Nanobody design against a carboxymuconolactone decarboxylase-like protein

The target, a carboxymuconolactone decarboxylase-like domain-containing protein from Natronolimnobius sp. AArcel1: MNTELWTETGLTSQESECVILAIARAMDFDYQWHDHVIAARERAGLSRDTILAISREETDAIDEPNRSLVEYAFEFVETAGNISEKTHERIASEYSDNTIAGLAILAGYYVSMVHILRVLDIRLEEEFVGWELENYNS

The starting nanobody: QVQLVETGGGLVQPGGSLKLSCAASGSIPSNIDMGWYRQAPGKQRELVATMFDEDGSYSEDSVKGRFTISRDNAKNTVYLQMNSLKPEDTAVYYCNAWLSNIFPFDYWGQGTQVTVSS

The site is mostly helical. It takes in target residues L5 to E17, including a loop from E8 to T12, along with I20, the region from A39 to G45, and I105, L106, Y109 and Y110. Numbering runs sequentially along each chain, with no antibody scheme. All structures and binding effects here come from computation, not measurement. The starting nanobody, which has no reliably modelled position on the target, is the current lead as we begin.

1. Is the predicted effect of I102L on affinity positive, negative or null? Result: Negative. This CDR3 change only moves a branch in a hydrophobic side chain. Neither version docks convincingly, so no contacts explain the decline.

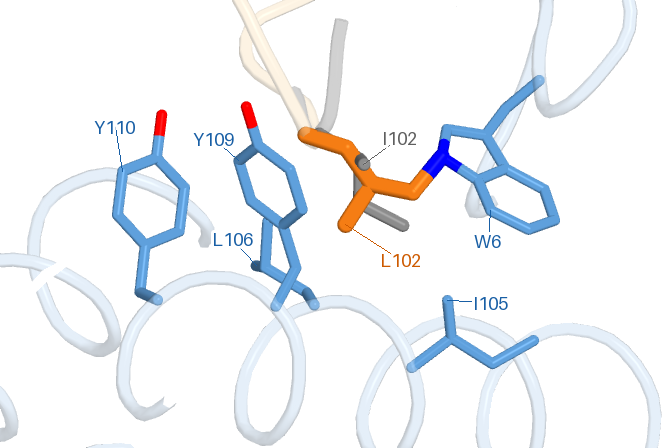
I102L near target W6, I105, L106, Y109 and Y110, with the old side chain gray, the new one orange and target residues blue. Each close-up shows one of several predicted models, with close polar atoms joined by dashes; the text goes by what most predictions agree on, which may be fewer bonds.

2. What is your call on F52Y/N101G/F103I: keep, cut or indifferent? Result: Keep; predicted binding improves greatly, and this becomes the current lead. The nanobody now settles into a defined position. In CDR2, Y52 lies against target A44 and G45 and hydrogen-bonds to the G45 backbone, plausibly through its added hydroxyl. In CDR3, the G101 backbone bonds to target Y110, while I103 grazes target W6 and T7. Glycine may help the loop bend into place, but the three changes cannot be credited separately.

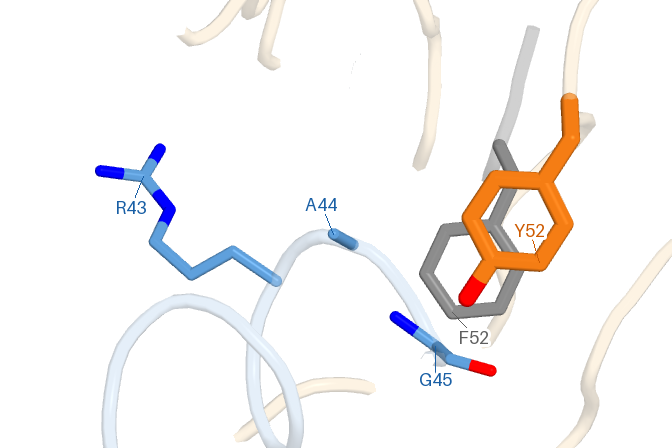
F52Y with target R43, A44 and G45.

3. Relative to the current lead, would Y52Q be expected to raise or lower binding? Result: Lower it, most likely. Glutamine bonds to the backbone of target A44 instead of G45, and the packing on both disappears. A hydrogen bond alone seems a poor replacement for a ring that also covers these small residues.

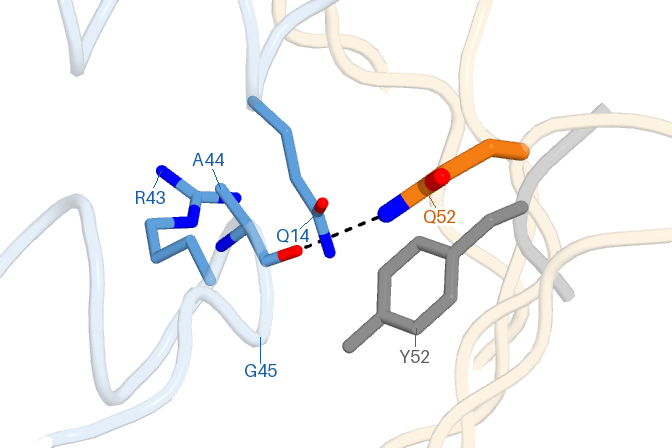
Y52Q with target Q14, R43, A44 and G45.

4. Does Y52E disrupt the modelled association with the target? Result: Yes, severely. The mutant no longer docks reliably. Like glutamine, glutamate lacks the ring, and its charged side chain would normally be unable to donate a hydrogen bond to a backbone carbonyl, which may explain the larger loss.

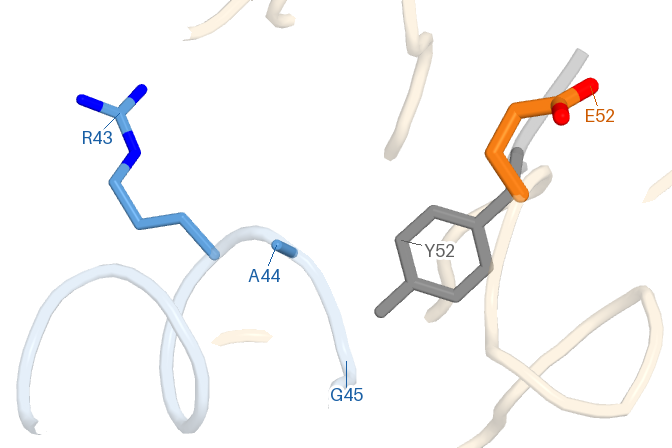
Y52E with target R43, A44 and G45.

5. Is D106Q predicted to be deleterious to binding? Result: Yes, highly deleterious. In the current lead, D106 of CDR3 forms a salt bridge with target R43. With neutral glutamine there, no dependable complex emerges, suggesting that the charge pair anchors the nanobody.

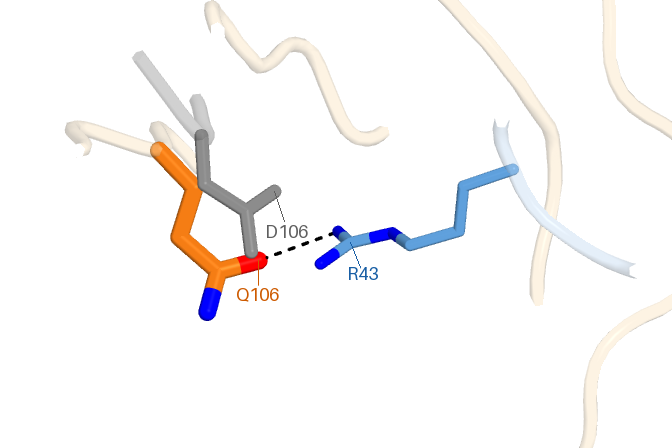
D106Q with target R43.

6. Plainly put, should we expect N31T/S100T/I102M to help or harm binding? Result: Harm it. In CDR1, T31 keeps asparagine's bond to the target L11 backbone and adds packing on target L11 and T12. In CDR3, T100 keeps serine's bonds to target S13 and E17 and also reaches S16, while M102 covers target W6, I105, L106 and Y109 as isoleucine did. However, the nanobody's unchanged W98 loses its packing on target S13, A39 and A44. Local gains may have cost a neighbor its fit, though no single change can be blamed.

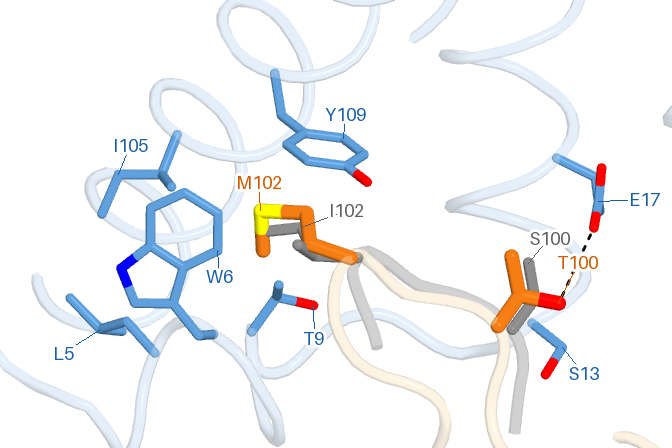
I102M and S100T with target W6, T9, S13, E17, I105 and Y109.

7. Is the computed effect of L99S on affinity positive, negative or null? Result: Negative. This CDR3 leucine only brushes target L11, T12 and S13, and serine brushes S13 alone. Nanobody S30 gains a backbone bond to target E8, so the contacts explain the drop poorly. Leucine's bulk may support the loop's shape.

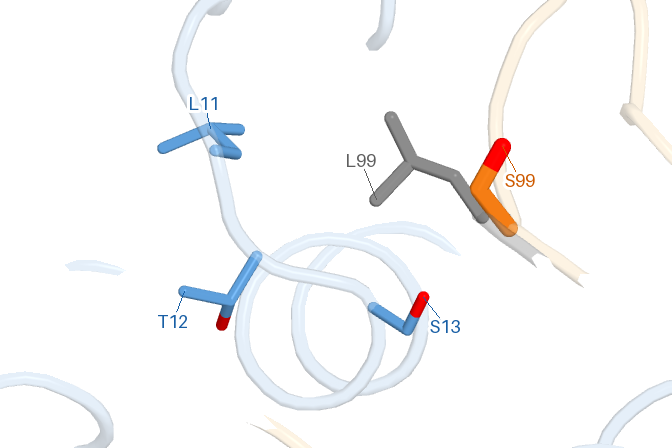
L99S with target L11, T12 and S13.

8. How would you call N31I/D33Y/L99N: keep, cut or indifferent? Result: Cut; predicted binding worsens sharply. No stable placement is found. The changes remove the CDR1 side chains that hydrogen-bond to the target, N31 to the L11 backbone and D33 to S13, and again make position 99 polar. Any of these could contribute.

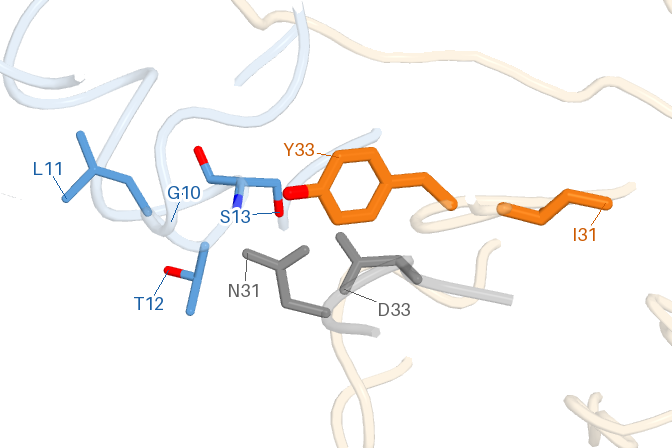
D33Y and N31I with target G10, L11, T12 and S13.

9. Would N31K be expected to raise or lower binding relative to the current lead? Result: Raise it, most likely, and the mutant takes over as the current lead. Lysine gives up the bond to the target L11 backbone but lies along target G10, L11 and T12. Next door, nanobody S30 gains backbone and side-chain bonds to target E8. Lysine's long hydrocarbon stem probably suits this loop; no salt bridge appears.

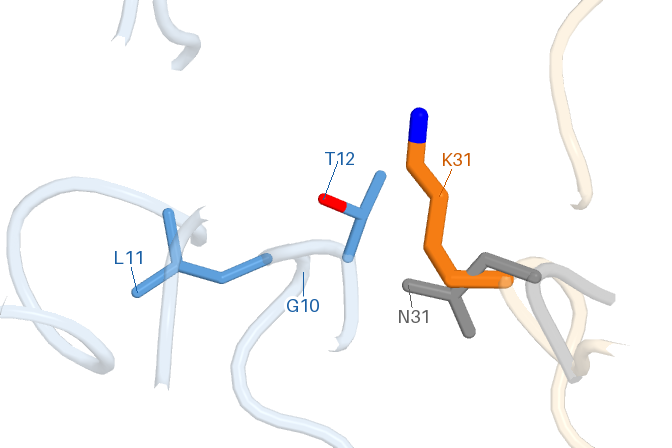
N31K with target G10, L11 and T12.

10. Does W98Y disrupt association in the model? Result: No, association is promoted, and we carry the change forward. In CDR3, tryptophan rests on target S13, R43 and A44, whereas tyrosine touches only S13 and R43. The contacts do not account for the gain, though the smaller ring may fit more comfortably.

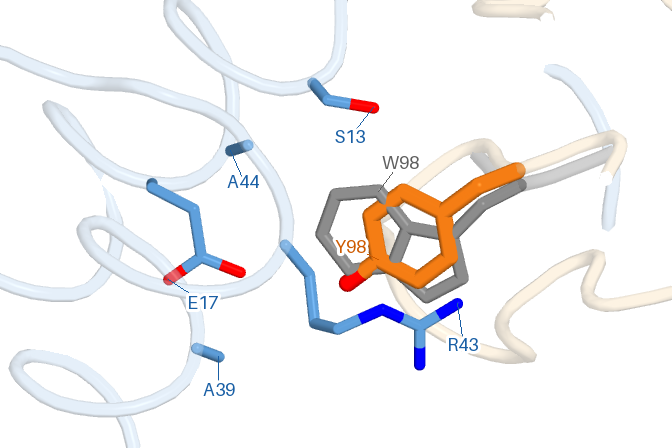
W98Y with target S13, E17, A39, R43 and A44.

11. Is D106T expected to be deleterious to binding? Result: Yes, strongly. The salt bridge to target R43 gives way to a glancing contact. Threonine is close to aspartate in size, which again points to charge as the missing ingredient.

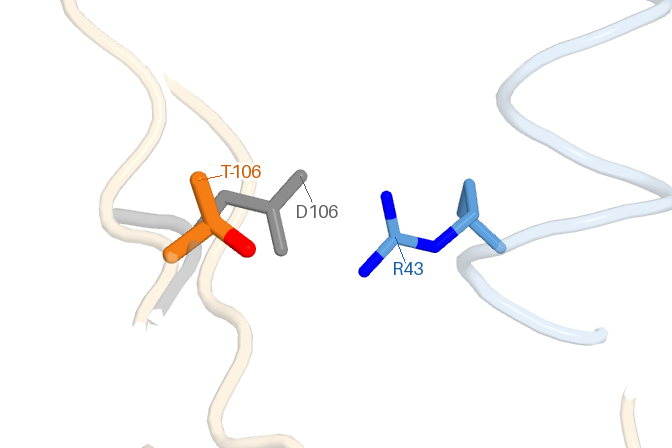
D106T with target R43.

12. Does I28V/D53S/F105L help or harm predicted binding? Result: It helps, and this is now the current lead. Position 28 in CDR1 has no lasting target contact either way, and position 53 in CDR2 still only skims target T12. In CDR3, L105 settles against target T7, where phenylalanine had no consistent contact. Elsewhere, nanobody S30 loses its side-chain bond to target E8, K31 its packing on target G10, and L99 its packing on target T12. The new leucine contact may outweigh these losses, but it is not tested alone.

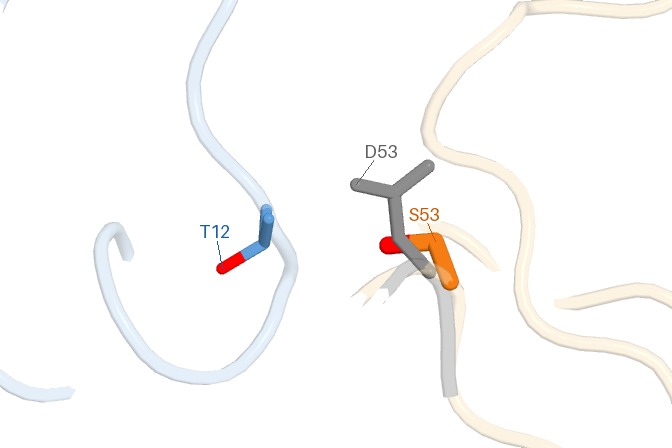
D53S with target T12.

13. Is the modelled effect of D106W on affinity positive, negative or null? Result: Strongly negative. Tryptophan leans on target R43 but cannot form the salt bridge, and nanobody Y37 and N96 both lose their hydrogen bonds to that arginine. Nanobody E54 gains a bond to target T12 and escapes the like charge of target E15, evidently too little to compensate. Aspartate may hold R43 in place for its other partners.

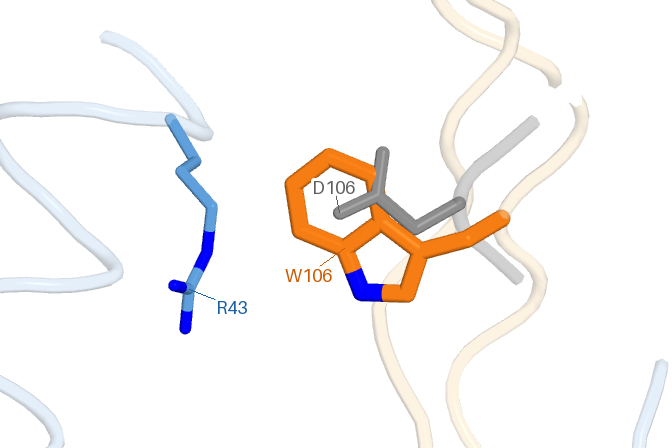
D106W with target R43.

14. What is your verdict on D55W/I102L/D106G: keep, cut or indifferent? Result: Cut; predicted binding falls steeply. In CDR2, D55 scarcely reaches target Q14, whereas W55 bonds to target T12 and spreads over T12, Q14, P65 and N66. L102 keeps the hydrophobic patch but loses target T9, and G106 makes no lasting contact. The bonds from nanobody Y37 to target R43 and from nanobody I103 to the target W6 backbone also vanish. Given the other mutants at 106, the lost salt bridge is the likeliest cause, and W55 cannot be judged separately.

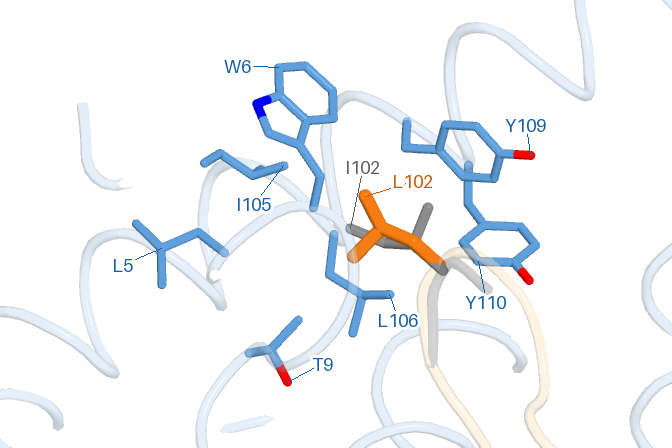
I102L with target W6, T9, I105, L106, Y109 and Y110.

15. Would S100A be expected to raise or lower binding? Result: Neither; it would likely leave binding about unchanged, and the current lead stays. Alanine loses the hydrogen bond to target E17 but keeps the backbone bond to target S13 and the packing on both. The serine hydroxyl appears dispensable.

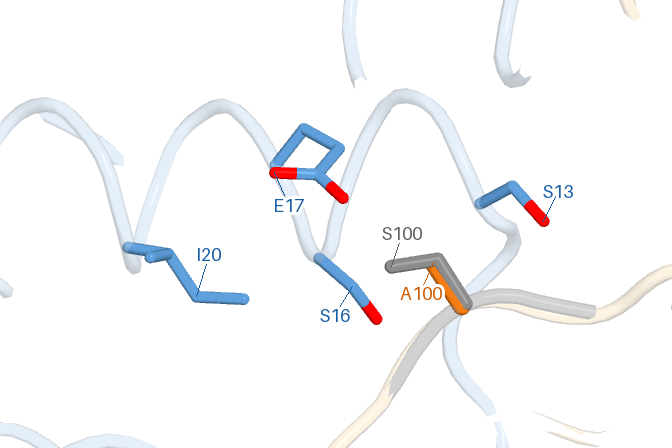
S100A with target S13, S16, E17 and I20.

The best design is mutant 12, which carries I28V/N31K/F52Y/D53S/W98Y/N101G/F103I/F105L. It has a confidently modelled interface and is predicted to bind far better than the start.

Its sequence: QVQLVETGGGLVQPGGSLKLSCAASGSVPSKIDMGWYRQAPGKQRELVATMYSEDGSYSEDSVKGRFTISRDNAKNTVYLQMNSLKPEDTAVYYCNAYLSGIIPLDYWGQGTQVTVSS

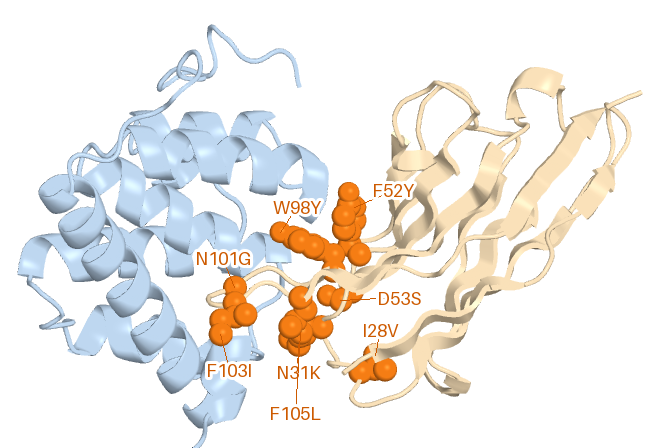
The final complex, with the target pale blue, the nanobody pale orange and side chains that differ from the start as orange spheres.

What does this target want? The predictions most clearly favor aspartate at nanobody position 106, paired with target R43, which also bonds to the nanobody's framework Y37 and CDR3 N96. They favor tyrosine at 52 to cover target A44 and G45, tyrosine over tryptophan at 98, and lysine at 31 along the target's G10 to T12 loop.

In the favored model, nanobody I102 occupies the hydrophobic patch of target W6, I105, L106 and Y109. The backbones of nanobody G101 and I103 bond to target Y110 and W6, and nanobody L105 rests on target T7, though these three changes are only tested in groups. Nanobody D33 and the backbone at 100 hold target S13, with either serine or alanine serving at 100.

The predictions argue against removing the negative charge at nanobody position 106, trading the ring at 52 for glutamine or glutamate, or making 99 small and polar. They also give no support to replacing isoleucine at 102.